Editing a nanobody against ureidoglycolate lyase

Target, ureidoglycolate lyase from Gammaproteobacteria: MEGENGAVGLSIFHNLLPTLMPFKIEMLERHPLGSQSFVPLARQKILIVVALPLDQQHPHEQQISAFISNGQQSIIYHQGVWHHPLITLEANSDFLVIDRIGEGQNCDIYMLSQPVLVVEPCV

Starting nanobody, numbered sequentially along the chain: EVQLVESGGGQVETGGSLRLSCQASGSISDFYLMAWFRQRPGKEREFVATITIFGDSTTYGSSVKGRFTISRDNAKSTVYLQMNSLKPEDTAVYYCYALQNSRSSWGQGTQVTVSS

A model of the two together, with the target as the first chain:
């Protein structure tokens, strides 16, 4: 029986430029060995994109959902959840990132067969 | 705008080694991840390896795990792919990929040819 060797990592991530909408999602990732959290340090808004699984190895490309945080919440991606990497909607965004560090394969990448366009809601 | 330039491709015999480099036009300390993909003759582009900025976590495709190693040098704004124990089926155009500020960037590719 083999165990995985991992620890909690803390880092600061800074995005200088906001992502402008409409925005094409071209890929998804997942972290099969641990959860990943993002904590906005100055109430910065993010675009959250997640997908339901199709099977154990693939996201369901027809089951992608997008949400915008209001900057007052931290985001936790549970272990193995398909999502898009951090998308910041405001300039000079700083985040505390909490995730697993250690050996092992912890970043699966899936390129979408067709890009998915995210647009701002009208109203 | 991020530009990615691959180098280090070429012809090598089965069992040989090559080291690919991908130099970015700016600092890579801000990149979410960098990765290598390849397109073998007559095949679709496939994942080879990735390295993330959080803990330098690495992940490899099943056909290359144990033979290829991805690494980065932030001072040189460069990501490397060390390819050992090369096989003819590793013959492909290798593409560098980066995700920075939520935007994808691709290099133009470098040809690797493994002769028997």
């Amino acid at each position: 029986m083999e165990g995985e060797n991992g620890a909690v990592g803390l880092s600061i991530f800074h995005n200088l430029l906001p992502t402008l909408m409409p925005f094409k999602i071209e890929m998804l990732e997942r972290h099969p060995l641990g959860s990943q959290s993002f904590v906005p340090l100055a109430r910065q808004k993010i675009l959250i994109v997640v997908a339901l699984p199709l099977d154990q190895q693939h996201p369901h490309e027809q089951q992608i959902s997008a949400f915008i945080s209001n900057g007052q919440q931290s985001i936790i991606y549970h272990q193995g959840v398909w999502h898009h990497p951090l998308i910041t909607l405001e300039a000079n965004s700083d985040f505390l990132v909490i995730d697993r560090i250690g050996e092992g394969q912890n970043c699966d990448i899936y390129m979408l067969s067709q890009p998915v366009l995210v647009v701002e809601p009208c109203v | 705008e991020v530009q990615l330039v691959e180098s280090g491709g070429g012809q090598v015999e089965t069992g040989g080694s090559l080291r690919l480099s991908c130099q970015a036009s700016g600092s890579i300390s801000d990149f979410y991840l960098m990765a290598w993909f390849r397109q073998r003759p007559g095949k679709e582009r496939e994942f080879v390896a990735t390295i993330t900025i959080f803990g330098d976590s690495t992940t490899y495709g099943s056909s290359v795990k144990g033979r290829f190693t991805i690494s980065r040098d932030n001072a040189k704004s460069t990501v490397y792919l060390q390819m050992n124990s090369l096989k003819p089926e590793d013959t492909a155009v290798y593409y560098c990929y980066a995700l920075q500020n939520s935007r994808s960037s691709w290099g133009q590719g470098t040809q690797v040819t493994v002769s028997s």

All structures and binding changes here come from a model's assessment of predicted interfaces, not from measurement.

1. The first round, p.Leu33Thr + p.Gly55Phe + p.Ser102Glu, is predicted to impair binding severely. The nanobody docks differently: CDR1 position 33 trades target Ile109 for Leu17, and Phe55 in CDR2 meets target Glu26, Gln114 and Pro115. In CDR3, Ser102 hydrogen-bonds to target Thr19 and rests against Phe23 and Ile87. Glu102 loses these contacts and lies near the target's Glu29, where like charges may repel. The starting design remains the parent sequence.

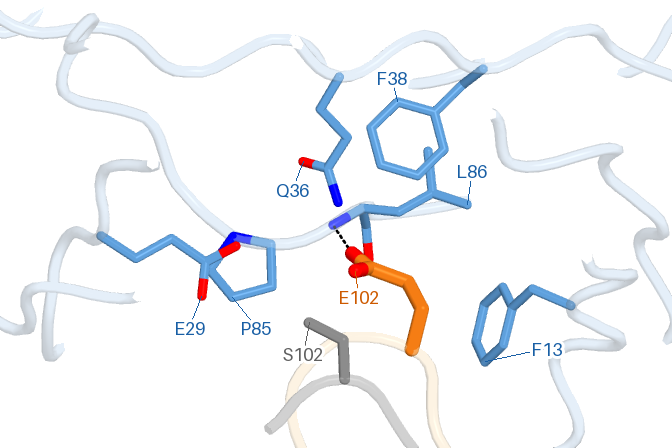
p.Ser102Glu near target Phe13, Glu29, Phe38 and Leu86, with the old binder overlaid on the new pose (old side chain gray, new orange, target residues blue). Only one of the repeated predictions is pictured each time, with dashes for its possible hydrogen bonds; the text goes by what most predictions agree on, which may be fewer bonds.

2. With p.Ser102Met alone, predicted binding is much weaker. The model cannot place this variant reliably, so there are no new contacts to read. Methionine lacks the hydroxyl that reaches target Thr19 and is considerably longer than serine, so it may not fit beside target Phe23 and Ile87. The edit is dropped.

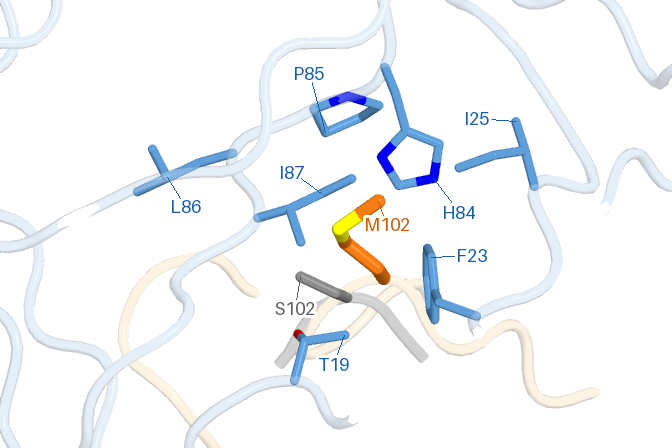
p.Ser102Met overlaid on the parent pose, among target Thr19, Phe23, Leu86 and Ile87.

3. Predicted affinity falls sharply with p.Tyr32Asn + p.Ser57Lys + p.Ser102Lys. No dependable pose emerges. Asn32 in CDR1 removes the ring that lies against target Phe13 and Pro85, while Lys57 replaces a CDR2 residue that only grazes target Asn106. Lys102 brings another long side chain to the Phe23 site, though the blame could be shared. None is kept.

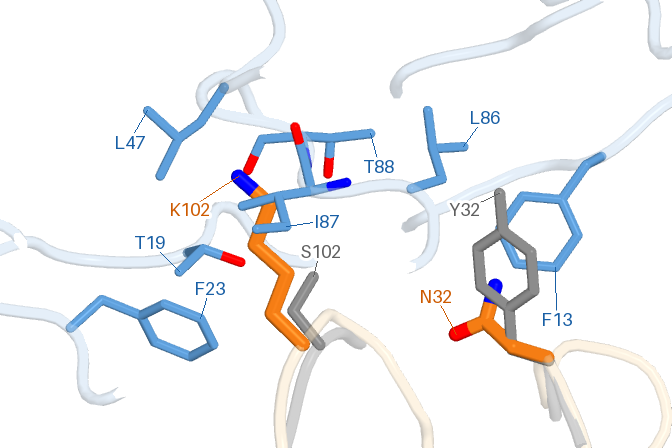
p.Ser102Lys and p.Tyr32Asn overlaid on the parent pose, with target Phe13, Thr19, Phe23 and Ile87.

4. The combination p.Leu33Ile + p.Phe54Tyr + p.Thr59Leu is expected to reduce affinity greatly. Again the placement is uncertain. In the parent sequence, Leu33 contacts target Ile109, Phe54 sits against Phe13 and Val97, and Thr59 in CDR2 hydrogen-bonds to the target backbone at Asn106 and Cys107. Leucine has no hydroxyl for such bonds, a plausible cost that this round cannot separate from the other edits. The parent sequence stands.

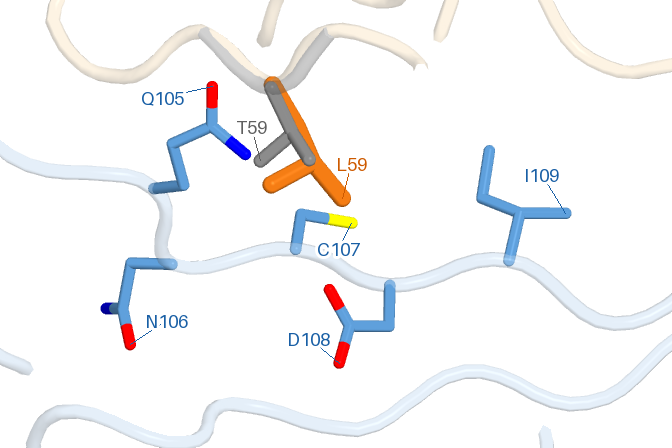
p.Thr59Leu overlaid on the parent pose, beside target Gln105, Asn106, Cys107 and Ile109.

5. Next, p.Phe54Tyr + p.Asn101Gly + p.Ser102Ala is predicted to improve binding. Tyr54 keeps the ring contacts with target Phe13 and Val97 and adds hydrogen bonds to Gln36 and Asp99, apparently suiting a greasy patch with a polar rim. Ala102 gives up serine's hydrogen bonds but still touches target Phe23, and Gly101 makes only light contact. The binder's Leu99 gains target His84, while its Ile53 loses Phe13. Credit belongs to the set, which becomes the parent sequence.

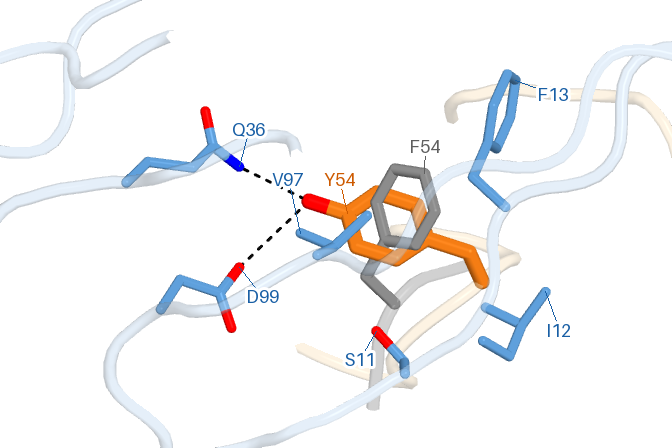
p.Phe54Tyr with target Phe13, Gln36, Val97 and Asp99, the old binder overlaid on the new pose.

6. The single edit p.Asp30Gly makes predicted binding weaker. Asp30 in CDR1 only brushes target residues Phe13 through Leu16, and Gly30 has no persistent contact. Elsewhere, Tyr54 loses its hydrogen bond to target Gln36, and Ser104 in CDR3 leaves target Glu26. The cost may therefore be indirect, through a shift in how the loops sit in this background. Asp30 stays for this round.

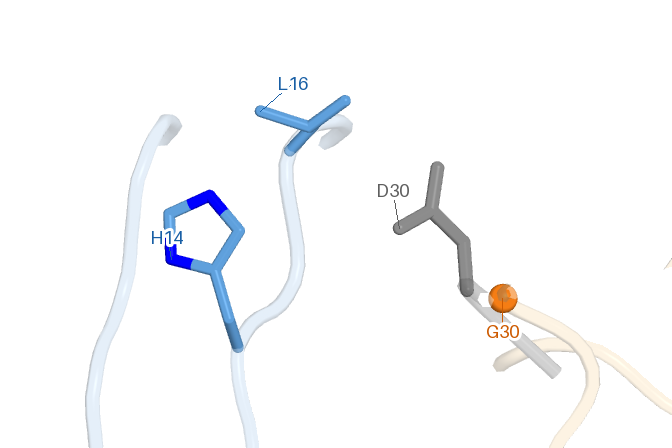
p.Asp30Gly beside target His14 and Leu16.

7. For p.Tyr32Arg + p.Leu33Phe + p.Thr59Val, predicted affinity falls a long way. Tyr32 in the parent sequence hydrogen-bonds to target Glu29 and Gln36; Arg32 reaches the Leu86 backbone instead and, despite its charge, forms no salt bridge with Glu29. Phe33 adds target Met27 to its Ile109 contact, but the binder's Leu99 loses Met27 and Thr50 loses Cys107. Val59 keeps threonine's shape and packing without the bond to the target's Cys107 backbone. The lost polar contacts may outweigh the new packing, and the set is discarded.

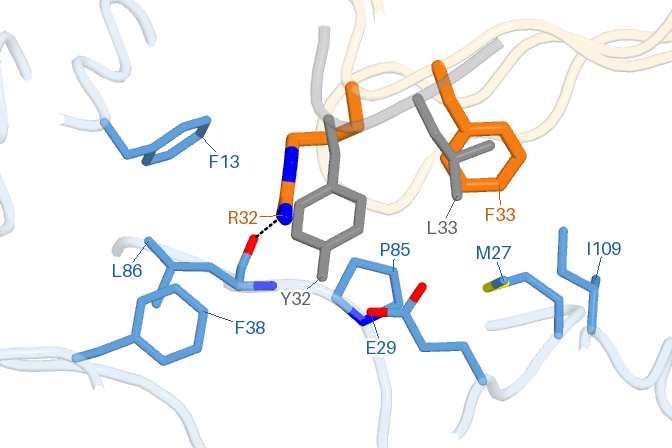
p.Tyr32Arg and p.Leu33Phe with target Phe13, Met27, Glu29, Leu86 and Ile109.

8. Combining p.Tyr54Leu + p.Tyr97Gln + p.Leu99Ile is predicted to impair binding heavily. The model settles on no trustworthy pose. Leu54 lacks both the ring and the hydroxyl of Tyr54, and Gln97 removes a CDR3 aromatic from target Met111. Ile99 branches closer to the backbone than leucine, which may spoil the fit against target Met27, His84 and Pro85. All three are left behind.

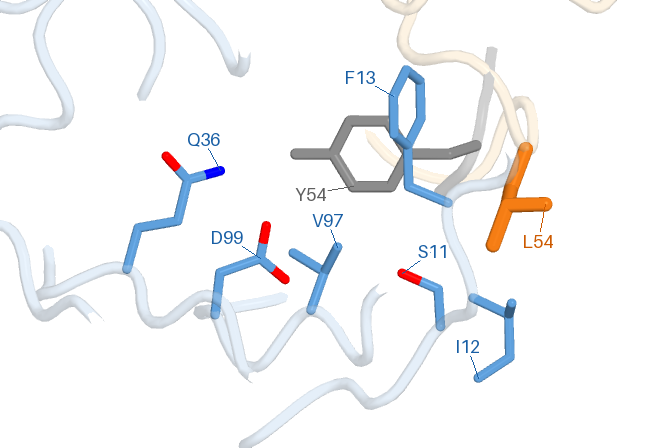
p.Tyr54Leu overlaid on the parent pose, near target Phe13, Gln36, Val97 and Asp99.

9. On its own, p.Leu33Arg is expected to reduce affinity drastically. Leu33 makes a hydrophobic contact with target Ile109, whereas the arginine variant cannot be positioned with confidence. A long, charged side chain probably suits that surface poorly, even with the target's Glu29 in the neighborhood. Leucine is retained.

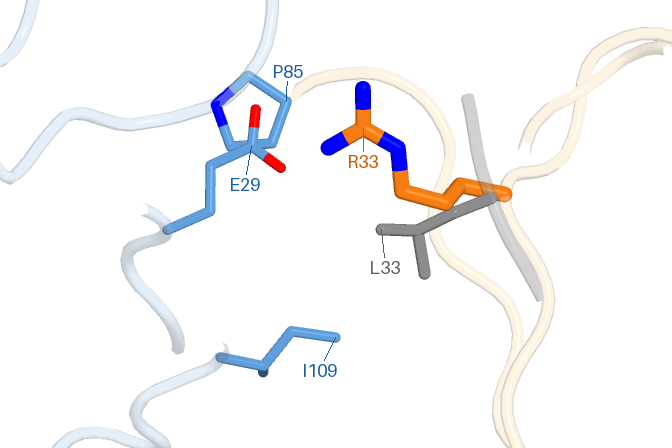
p.Leu33Arg overlaid on the parent pose, with target Glu29, Pro85 and Ile109.

10. Predicted binding is far weaker with p.Ala102Trp. The alanine methyl touches target Phe23, while tryptophan yields no reliable complex. Together with the methionine result, this suggests that space is tight here and that added hydrophobic bulk cannot be accommodated. Ala102 remains.

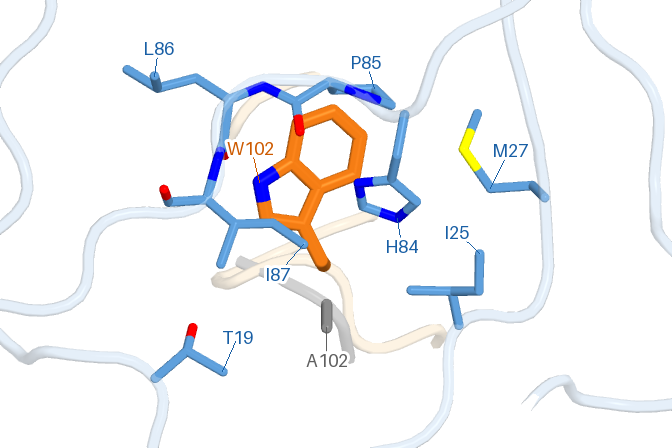
p.Ala102Trp overlaid on the parent pose, among target Thr19, Ile25, His84, Leu86 and Ile87.

11. The set p.Tyr32Phe + p.Leu99Val + p.Ser104Arg brings a steep fall in predicted affinity. With the pose uncertain, only the old contacts offer clues. Phe32 lacks the hydroxyl for target Glu29 and Gln36, and the shorter Val99 may not span target Met27, His84 and Pro85. Arg104 might seem a natural partner for target Glu26, but any benefit fails to rescue the set. Nothing carries forward.

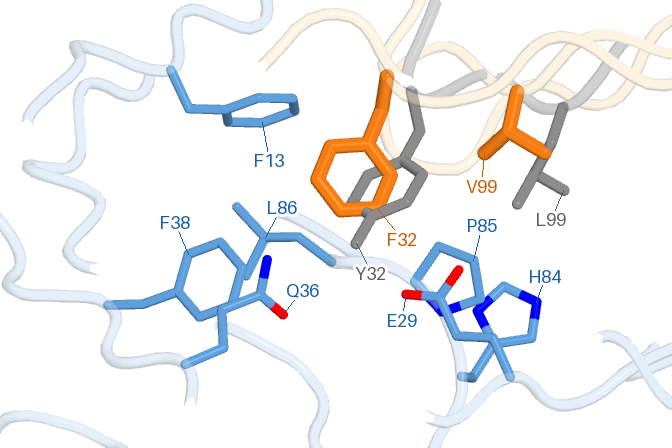
p.Tyr32Phe and p.Leu99Val with target Glu29, Gln36, His84 and Pro85.

12. Trying p.Asp30Leu + p.Gly101Asn + p.Ala102Ser is predicted to impair binding markedly. Leu30 finds no lasting partner. The two CDR3 edits restore the starting residues, and both hydrogen-bond to target Thr19, Asn101 through its backbone. Meanwhile Tyr54 loses target Gln36 and Val97, and Leu99 loses target His84. Bonding to Thr19 may come at the expense of a better fit elsewhere, though Leu30 could also be responsible. The parent sequence is unchanged.

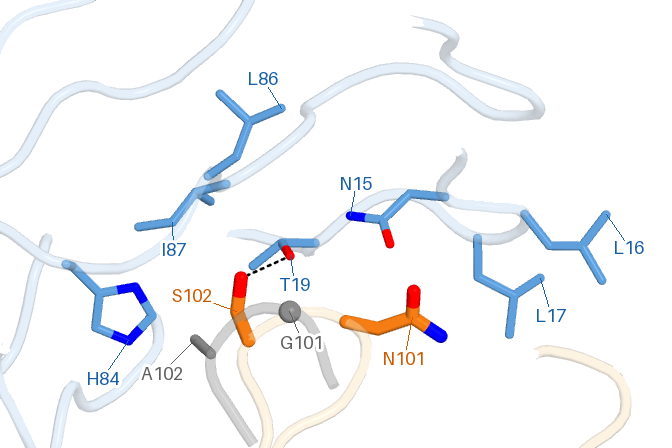
p.Ala102Ser and p.Gly101Asn near target Leu17, Thr19, Leu86 and Ile87.

13. Together, p.Asp30Gly + p.Ile53Gly + p.Arg103Asp are expected to enhance affinity. Gly30 skims target Phe13, His14 and Leu16, and Gly53 in CDR2 just reaches Phe13, where Ile53 has no steady contact. Neither residue at CDR3 position 103 engages the target consistently. These contacts do not explain the gain; loop flexibility or overall charge might. Since p.Asp30Gly alone is unfavorable in round 6, its companions evidently matter. This variant becomes the parent sequence.

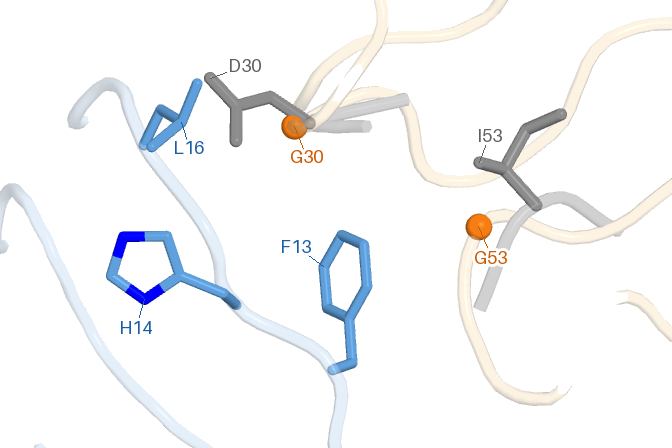
p.Asp30Gly and p.Ile53Gly beside target Phe13, His14 and Leu16.

14. Predicted affinity rises with p.Gly55Asn. Gly55 only grazes target Ser11, and Asn55 extends that light contact to Asp99 and Ile101. The clearer changes involve other binder residues: Tyr54 now rests on target Ser11 and regains its hydrogen bond to Asp99, while Tyr32 regains one to Gln36. Asparagine may steady CDR2 and so help seat both tyrosines. The edit joins the parent sequence.

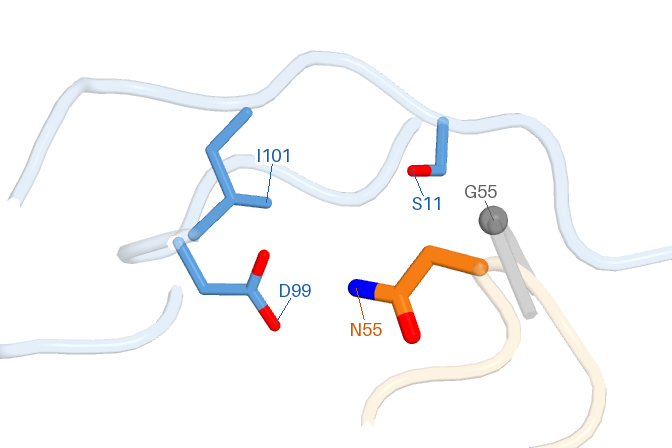
p.Gly55Asn with target Ser11, Asp99 and Ile101.

15. With p.Thr52Lys + p.Gly101Asn + p.Asp103Arg, predicted binding is weaker. Yet Lys52 in CDR2, replacing a threonine with no steady contact, forms a salt bridge with target Glu29 and touches Cys107. Asn101 hydrogen-bonds to target Asn15, Leu17, Thr19 and Thr88, and Arg103 stays unengaged. Against that, Tyr32 loses target Leu86 and Gln100 loses target Leu17. The contacts do not fully explain the result, but the new polar pairs may not repay the cost of shedding water. The set is not adopted.

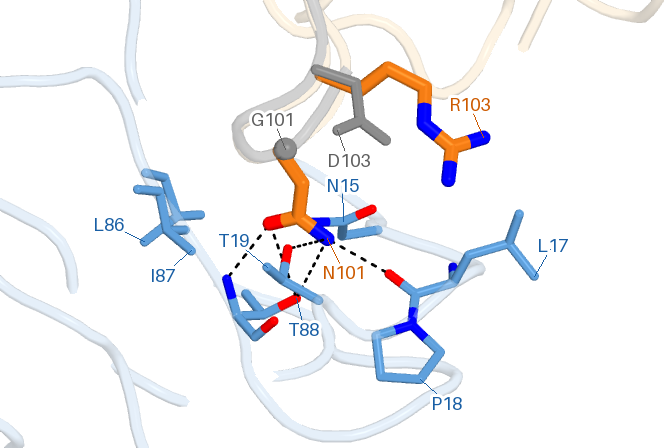
p.Gly101Asn and p.Asp103Arg with target Asn15, Leu17, Thr19 and Thr88.

16. The edits p.Gly30Ser + p.Tyr32Leu + p.Thr50Ser are expected to reduce affinity. Ser30 makes the same faint contacts as glycine. Leu32 keeps target Phe13, Pro85 and Leu86 but loses Phe38 and the hydrogen bonds to Glu29 and Gln36. Ser50 in CDR2, a methyl short of threonine, leaves target Cys107 and scarcely reaches Ile109. The Tyr54 bond to target Asp99 and the Thr59 bond to Cys107 also disappear, suggesting a generally looser fit. The parent sequence is kept.

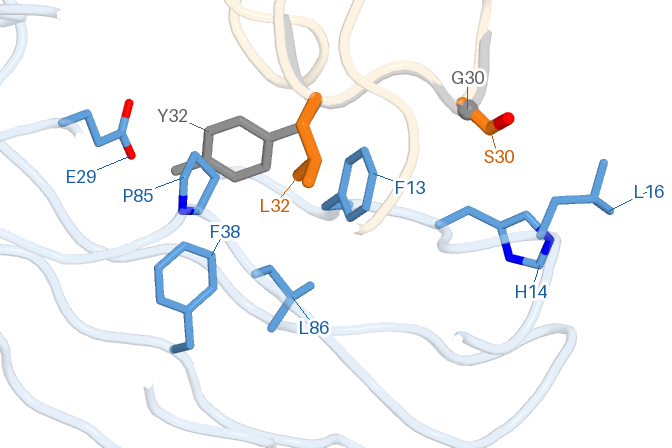
p.Tyr32Leu and p.Gly30Ser with target Phe13, Glu29, Phe38, Pro85 and Leu86.

The best design is the one from round 14, carrying p.Asp30Gly + p.Ile53Gly + p.Phe54Tyr + p.Gly55Asn + p.Asn101Gly + p.Ser102Ala + p.Arg103Asp. Its interface is modeled with confidence, and its predicted binding is much stronger than that of the starting nanobody.

Its sequence: EVQLVESGGGQVETGGSLRLSCQASGSISGFYLMAWFRQRPGKEREFVATITGYNDSTTYGSSVKGRFTISRDNAKSTVYLQMNSLKPEDTAVYYCYALQGADSSWGQGTQVTVSS

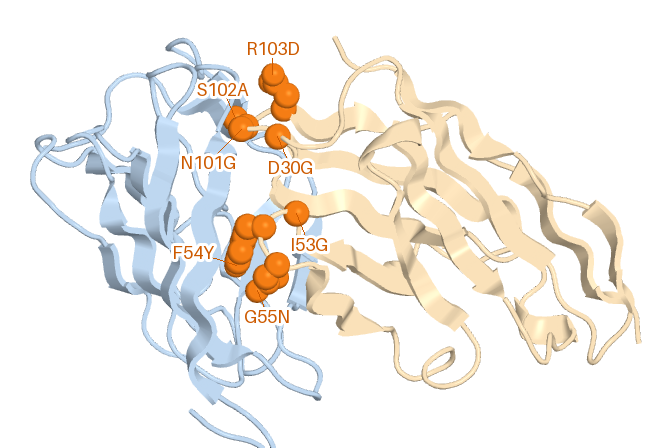
The final complex, with the target pale blue, the binder pale orange and side chains that differ from the start as orange spheres.

For this target, the predictions favor tyrosines at binder positions 32 and 54. Their rings cover the hydrophobic surface around target Phe13, while their hydroxyls reach Glu29, Gln36 and Asp99. They also favor leucine at 33 against target Ile109, leucine at 99 against Met27, His84 and Pro85, and threonines at 50 and 59 along the target's Gln105 to Ile109 stretch. Most of these preferences are inferred from combined edits. The binder's framework aromatics Phe37, Phe47 and Trp106 cover target Ile109 and Met111, though they are never varied.

Near target Phe23, the predictions favor a small residue at binder position 102, with alanine next to Gly101 in the best design. Asparagine at 55 is the one improvement isolated by a single edit. They argue against bulk at 102, arginine at 33, and adding salt bridges or hydrogen bonds at the expense of the existing tyrosine contacts.